Student: The target is a DUF2513 domain-containing protein from Chloroflexota.

Target sequence: MKRYMALILEILRFTERQCGDEHMIQPPEIDGYTPRQVHYHVGLCGEAGYLHVQASSKRGEFFIQSLTWQGHEELDKHRNGARS

Starting antibody Fv: VH: QVQLQQSGAELMKPGASVKISCKATGYTSTIYFIEWVKQRPGHGLEWIGEIFVSQSKVNYNEKFKGKATFTADTSSNTAYMQLSSLTSEDSAVYYCAREVLRADGSYFYWGQGTSVTVSS VL: DIKMTQSPSSMYASLGERVTITCKASQDIYNELSWFQQKPGKSPKTLIYRGSNLGDGVPSRFSGSGSGQDYSLTISSLEYEDMGIYYCLQNKTRTFTFGSGTKLEIK

The two are predicted to dock like this:
Amino acid sequence: MKRYMALILEILRFTERQCGDEHMIQPPEIDGYTPRQVHYHVGLCGEAGYLHVQASSKRGEFFIQSLTWQGHEELDKHRNGARS
Amino acid sequence: QVQLQQSGAELMKPGASVKISCKATGYTSTIYFIEWVKQRPGHGLEWIGEIFVSQSKVNYNEKFKGKATFTADTSSNTAYMQLSSLTSEDSAVYYCAREVLRADGSYFYWGQGTSVTVSS
Amino acid sequence: DIKMTQSPSSMYASLGERVTITCKASQDIYNELSWFQQKPGKSPKTLIYRGSNLGDGVPSRFSGSGSGQDYSLTISSLEYEDMGIYYCLQNKTRTFTFGSGTKLEIK
């Protein structure tokens, strides 16, 4: 399954908006991607240290807990107009 | 295409409570946000807050805490806003809007509005 | 909370004229901004999302531009059906903020 940076960034934006909640966050639906693609990318965000994630009882599915410091930095990097 | 159907106009007395519904139709999941918006006559749009329907997770504009309460019923795919302790300042058209997350940004679909009139 | 300063509050324009409406945010919002059109007696309709993306079914005479704190909606050639009230919305922060609106009238 391919990695899409656009999808990574939308997941981080979603999580930032939900940040400060202590409940496990259900990964969003993102138009243009399948639920499997979204969950795969949530897992990648966990591996990259961008998110705290919790594996669900279903293999390859995750809940989002919070955005890490590194996740904030990555999101901010892509928001500041002079950056990639 | 997702459509939002809001409940009908309400004529209310001061001090009462009213509950406005917003039903999503067009075969959608419950994994979305509903935004609630106030528009007083001659005024602009004012964001009241939102609910993440599948988890009933709410986020209120601080100005409306204690005035507005959001709930949702996932089995009917319907969001609700209750307005309490009504005053004439609560007379407005209230909109719900669904936020759809796209890869290229958030897109908003709007309900038809619900008029609430609070008589003295 | 982010303040959105929308201008002008109202304007008159002629058919075929180029119209520009602006919103300024009190801090950077990174193109997390939508433009809506509200015709008399109707609910709002999405014109532009994420600063510059054209909404579904929206005529190509509408465009959005800007970055950072400064954003614009442009109608390249005004048509009679474009009369109404225009609002911006920032959705970068947890508390969403609308601009105060711009009433566009045809003279």

Tutor: All structures and shifts in binding here are computed predictions, with none confirmed by measurement.

Student: Numbering each chain sequentially, VL R94 grazes target R17 and C19. Is VL R94Y likely to make the binder stickier?

Tutor: No, it is predicted to be far less sticky, with no reliable bound arrangement. Such faint original contacts don't explain the loss. The starting design remains the incumbent.

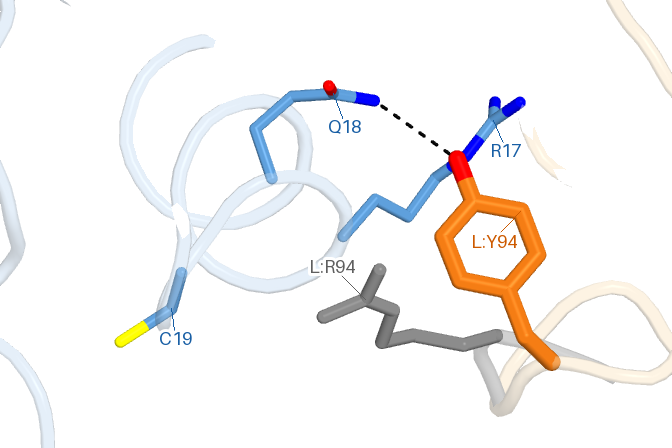
VL R94Y is shown with the old side chain gray, the new one orange, and target R17, Q18 and C19 blue. In every panel, a dashed line is a polar contact in that particular model; only those that persist from model to model count as bonds in the text.

Student: VH S29 hydrogen-bonds to target E29, and VL Y30 rests against target R79. Would VH S29D with VL Y30E tighten or loosen the grip?

Tutor: Loosen it greatly, in the prediction, leaving the pose uncertain. Aspartate may repel target E29, but neither change is isolated.

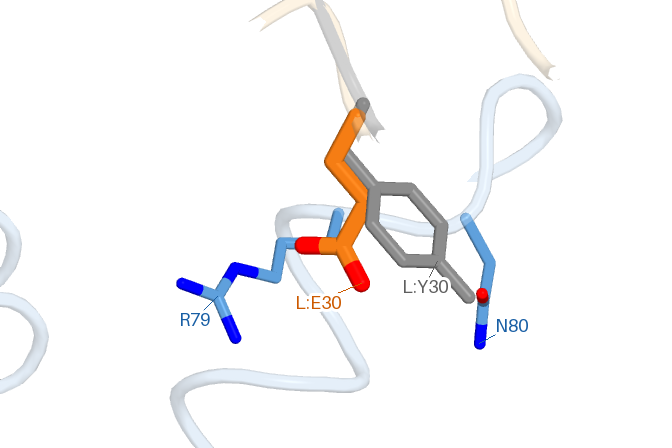
VL Y30E is overlaid on the incumbent's pose near target R79 and N80.

Student: VL Y30 meets target R79, VL E32 forms a salt bridge with target R13, and VL F96 lies against target R17. Imagine a mutant with VL Y30R, E32D and F96W. How would its affinity compare?

Tutor: Much lower predicted affinity, without a trustworthy complex. Repulsion from target R79, a shorter reach toward target R13, or crowding by tryptophan could each contribute.

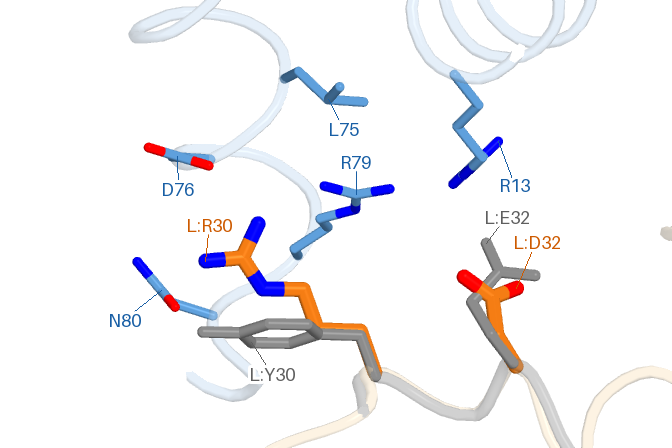
VL Y30R and E32D are overlaid on the incumbent's pose near target R13 and R79.

Student: VH F52 contacts target Q26, and VH V100 brushes target D31. VH A103 touches target Y33 and shares a backbone hydrogen bond with target D31. Are VH F52I, V100Y and A103Y likely to make the binder stickier?

Tutor: No, likely far less sticky. VH Y100 meets target D31 and VH Y103 meets target A6 and Y33, but VH I52 only skims target Q18. The backbone bond disappears, as do contacts from VH S29 and I31 to target P28 and E29. Two added rings may displace the loops.

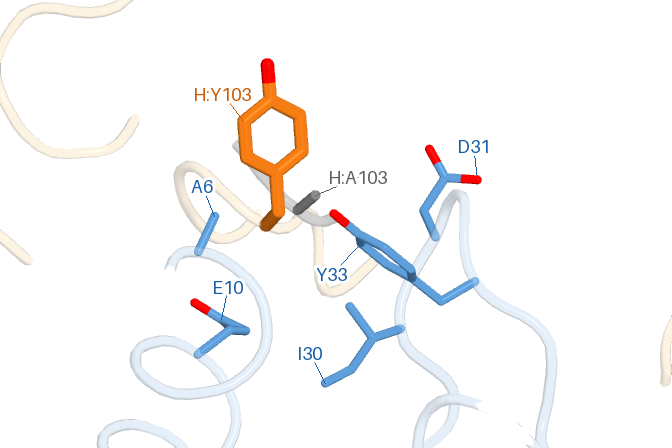
VH A103Y is shown with target A6, D31 and Y33.

Student: VH F33 sits against target F14 and Q18, VH R102 against target D31, and VH A103 against target D31 and Y33. Would VH F33Y, R102L and A103S tighten or loosen the grip?

Tutor: Loosen it sharply, as modelled, and no dependable pose emerges. Perhaps the added hydroxyls fit poorly, or the positive charge beside target D31 is missed.

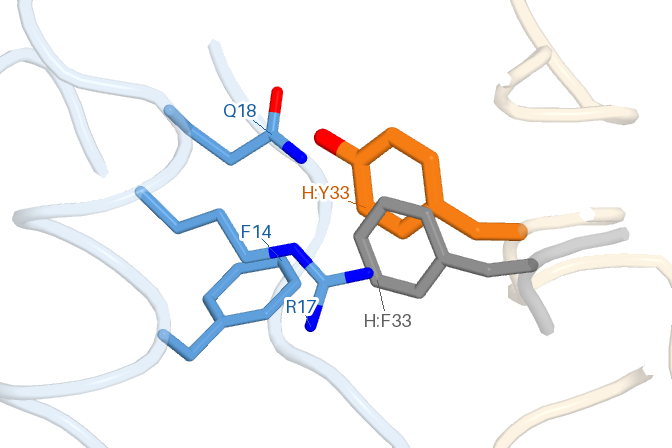
VH F33Y is overlaid on the incumbent's pose near target F14, R17 and Q18.

Student: VH K57 has no stable partner, while VL F96 contacts target R17. With only VH K57Y and VL F96E changed, how would affinity compare?

Tutor: Far lower computed affinity, with the placement unresolved. Glutamate near arginine sounds attractive, but may not replace a ring's packing. The tyrosine could also be responsible.

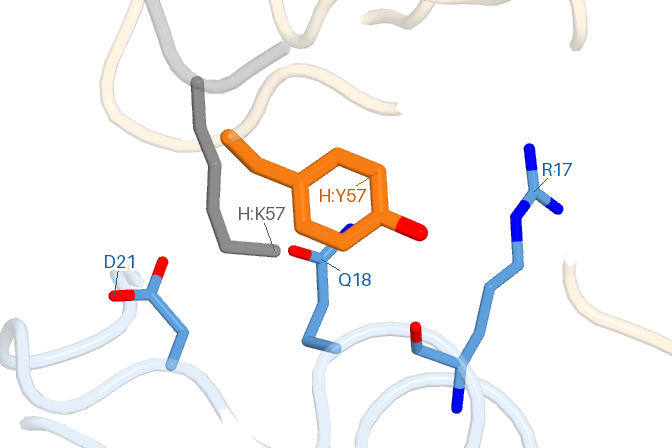
VH K57Y is overlaid on the incumbent's pose near target R17, Q18 and D21.

Student: VH A103, in CDR-H3, contacts target Y33 and the backbone of target D31. Is VH A103G alone likely to make the binder stickier?

Tutor: No, likely much less sticky, with no convincing pose. Removing the methyl group probably costs packing and makes the loop more flexible.

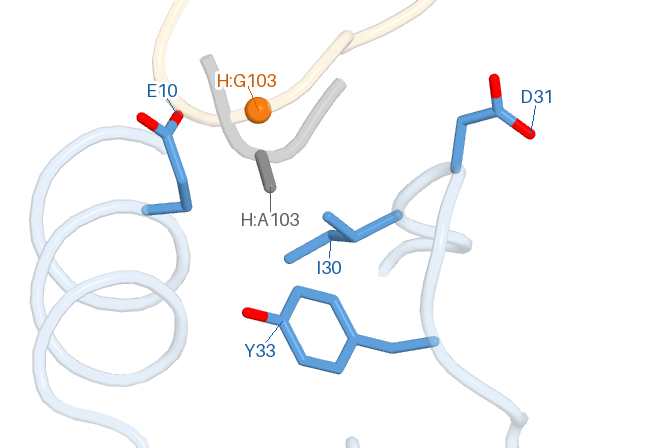
VH A103G is overlaid on the incumbent's pose near target D31 and Y33.

Student: VL F96, in CDR-L3, leans on target R17. Would VL F96V tighten or loosen the grip?

Tutor: Neither, likely, so the incumbent stays. Valine hardly reaches target R17, but VL N91 and T93 gain contacts there, and VH N59 hydrogen-bonds to target Q18. These may offset the lost ring.

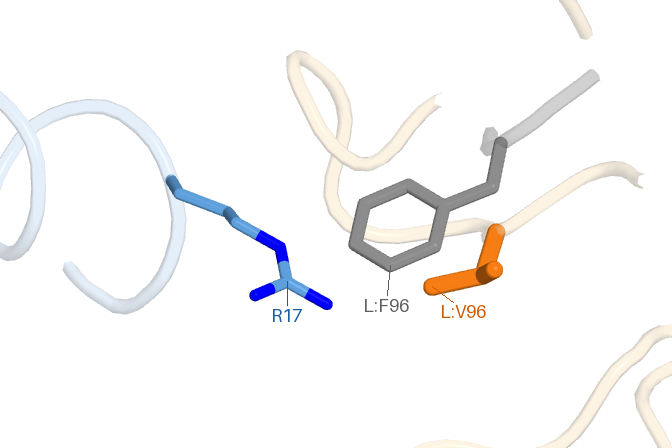
VL F96V is shown beside target R17.

Student: VH F33 contacts target F14 and Q18. VL R50 pairs with target E10 while lying against like-charged target R13, and VL R94 grazes target R17 and C19. Imagine VH F33W with VL R50E and R94N. How would affinity compare?

Tutor: Much lower, by prediction, with no settled complex. Reversing the charge at VL 50 might suit target R13, but it sets an acid against target E10. The other changes may hurt too.

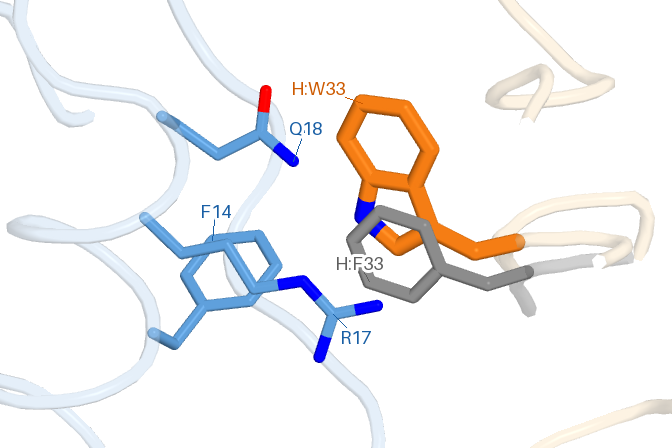
VH F33W is overlaid on the incumbent's pose near target F14, R17 and Q18.

Student: VH L101 nestles among target F14, P28 and I30, its backbone bonded to that of target D31. VL F96 meets target R17. Are VH L101E and VL F96L likely to make the binder stickier?

Tutor: No, likely far less sticky, and the pose is unreliable. Burying a charge in that hydrophobic patch is a plausible cause, though the two effects can't be separated.

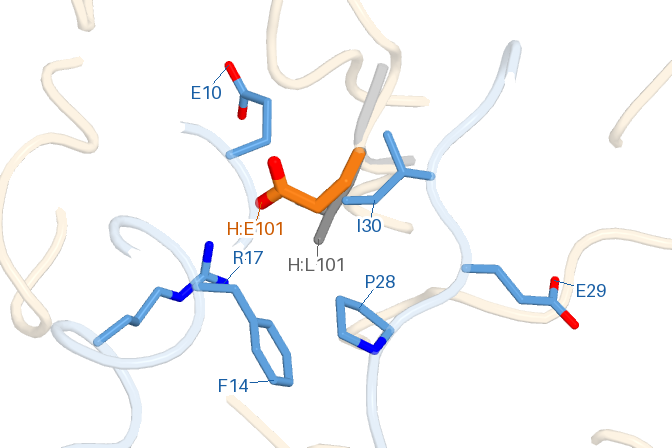
VH L101E is overlaid on the incumbent's pose near target F14, P28 and I30.

Student: VH K57, in CDR-H2, makes no lasting target contact. Would VH K57L tighten or loosen the grip?

Tutor: Tighten it, in the prediction, and this mutant becomes the incumbent. Leucine settles against target H23 and I25. That nonpolar contact seems to outweigh losing the backbone bond between VH A103 and target D31.

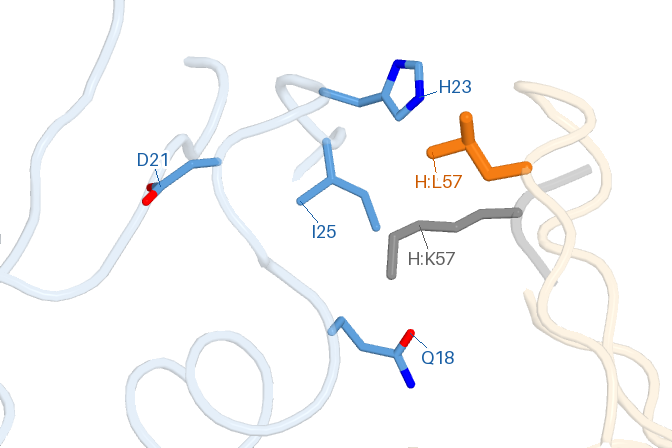
VH K57L is shown with target H23 and I25.

Student: In this incumbent, VH Y27 hydrogen-bonds to target E29 and VH S54 to target Q26, while VH R102 forms a salt bridge with target D31. Imagine adding VH Y27N, S54Q and R102Y. How would affinity compare?

Tutor: Far lower expected affinity, without a credible pose. Tyrosine cannot keep the salt bridge, and altered side-chain lengths may break both hydrogen bonds.

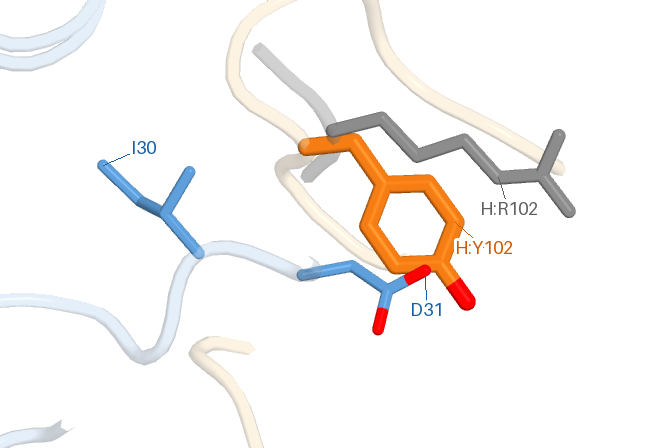
VH R102Y is overlaid on the incumbent's pose near target I30 and D31.

Student: VL F96 still rests on target R17. Is VL F96N likely to make the binder stickier?

Tutor: No, likely much less sticky. Asparagine finds no steady partner, and VL R50 loses its packing against target R13, although VH R98 gains a salt bridge to target E29. Since valine is tolerated, nonpolar character may matter more here than a ring.

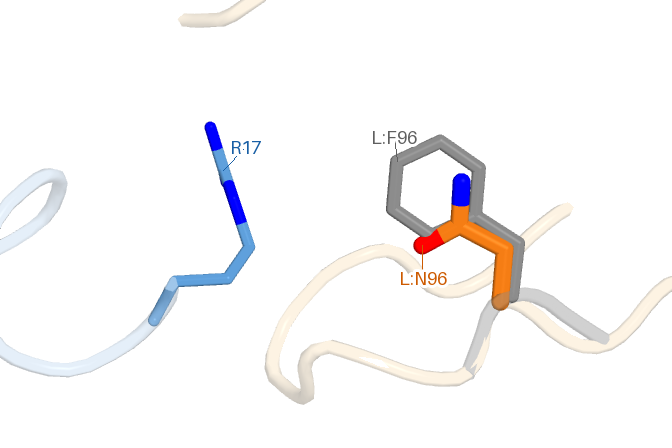
VL F96N is shown beside target R17.

Student: VH E50 skims target Q18. VH Q55 contacts target I25 and Q26 and hydrogen-bonds to the target backbone at M24 and Q26. Would VH E50S with Q55Y tighten or loosen the grip?

Tutor: Tighten it, as modelled, so both join the incumbent. Serine has no stable contact, while tyrosine lies against target Q26 and hydrogen-bonds to it. VH Y27 and R98 gain contacts with target E29, and VL R94 bonds to target R17's backbone. Meanwhile VH I31 releases target E29, and VH F52 and S54 release target Q26. The benefit may come from this wider rearrangement, and neither change can take sole credit.

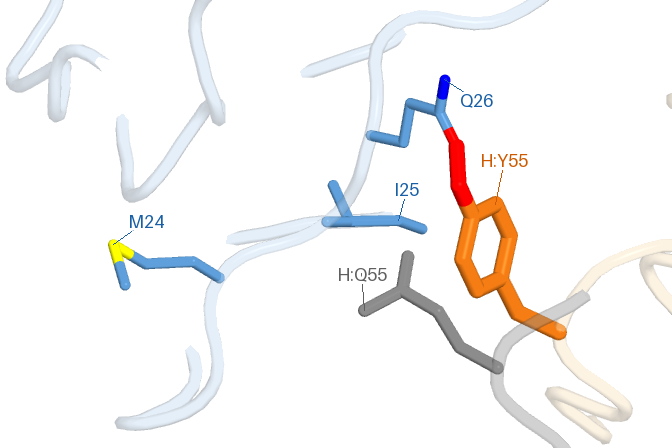
VH Q55Y is shown with target M24, I25 and Q26.

Student: VH F33 contacts target F14 and Q18, VH Y55 holds target Q26, and VL Y30 meets target R79. Imagine VH F33I, the reversal VH Y55Q, and VL Y30F. How would affinity compare?

Tutor: Higher predicted affinity, making this the incumbent. VH I33 just brushes target R17, VH Q55 touches target Q26 without a hydrogen bond, and VL F30 keeps target R79. VH F52 now reaches target Q18, and VH Y32 meets target P28 and E29, while VH Y27 and S29 let go of target E29. A smaller residue at VH 33 may let nearby rings settle closer, but no mutant isolates it.

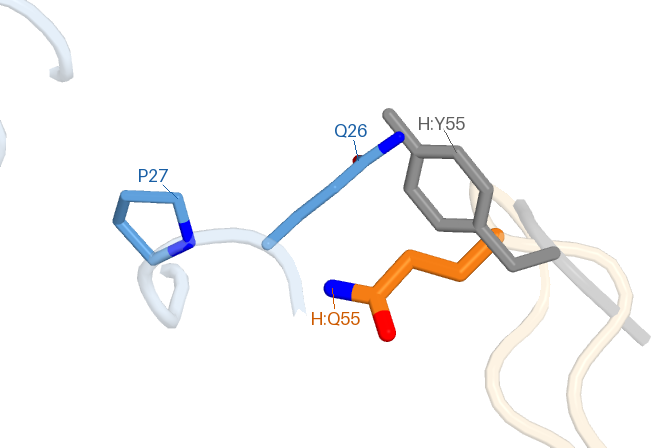
VH Y55Q is shown with target Q26 and P27.

Student: VL F96 remains against target R17. Is VL F96S likely to make the binder stickier?

Tutor: No, likely less sticky. Serine scarcely reaches target R17, although that arginine gains a salt bridge from VH E35 and a hydrogen bond from VL N91's backbone. As with asparagine, a polar side chain seems a poor substitute.

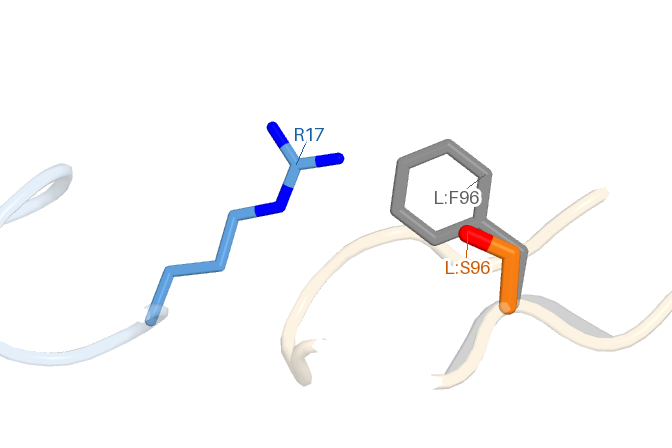
VL F96S is shown beside target R17.

Student: VH S54 now hydrogen-bonds to target E29, VH A103 touches target A6, and VL F30 contacts target R79. Would VH S54K and A103G with VL F30V tighten or loosen the grip?

Tutor: Loosen it greatly, by prediction. Valine keeps target R79, but lysine only grazes target Q26, and glycine skims target A6, E10, R13 and I30. VH L101 replaces VH Y32 against target P28, and VL K92 loses its salt bridge to target E16. Glycine is a suspect, given its effect alone, though losing serine's hydrogen bond may matter too.

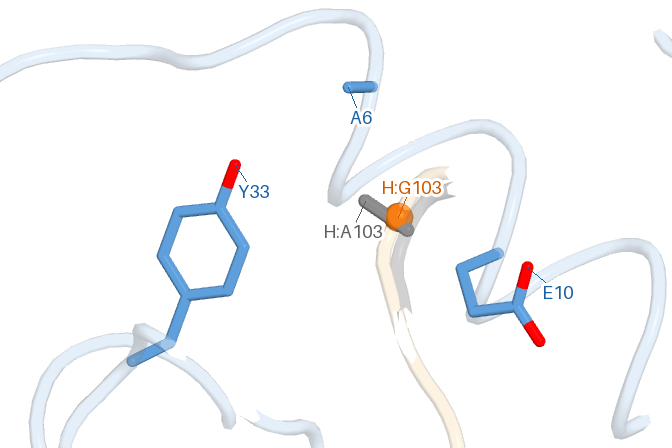
VH A103G is shown with target A6, E10 and Y33.

Student: Which design is best overall?

Tutor: The incumbent carrying VH F33I, E50S and K57L with VL Y30F, which is predicted to bind far better than the start.

Its sequence: VH: QVQLQQSGAELMKPGASVKISCKATGYTSTIYIIEWVKQRPGHGLEWIGSIFVSQSLVNYNEKFKGKATFTADTSSNTAYMQLSSLTSEDSAVYYCAREVLRADGSYFYWGQGTSVTVSS VL: DIKMTQSPSSMYASLGERVTITCKASQDIFNELSWFQQKPGKSPKTLIYRGSNLGDGVPSRFSGSGSGQDYSLTISSLEYEDMGIYYCLQNKTRTFTFGSGTKLEIK

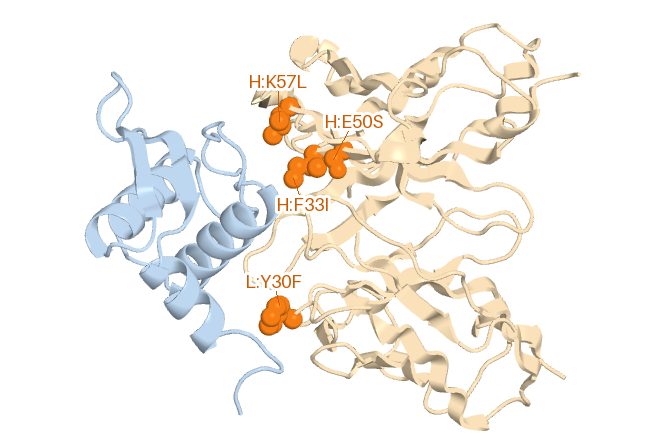
The final complex shows the target pale blue and the binder pale orange, with side chains that differ from the start as orange spheres.

Student: What does this target want from a binder?

Tutor: The predictions favor a hydrophobic center with matched charges around it. VH L101 covers target F14 and I30 and bonds to target D31's backbone, flanked by VH V100 and the small VH A103. Salt bridges join VH E99 to target R17, and VL E32, R50 and K92 to target R13, E10 and E16, respectively.

They also favor rings along the target's side chains: VH Y32 at target P28 and E29, VH F52 at target F14 and Q18, VL F30 at target R79, and VL F96 at target R17, where valine is tolerated. Polar VH S54 and Q55 meet target E29 and Q26. Leucine at VH 57 is the only gain from a lone change, although its contacts are not evident in the final complex. The smaller residues at VH 33 and 50 are supported only in combination.

The clearest things to avoid are glycine at VH 103, small polar residues at VL 96, and tyrosine at VL 94, whose arginine ends up bonded to target Q18's backbone. Less directly, the predictions argue against putting a charge at VH 101 or disturbing the salt bridges.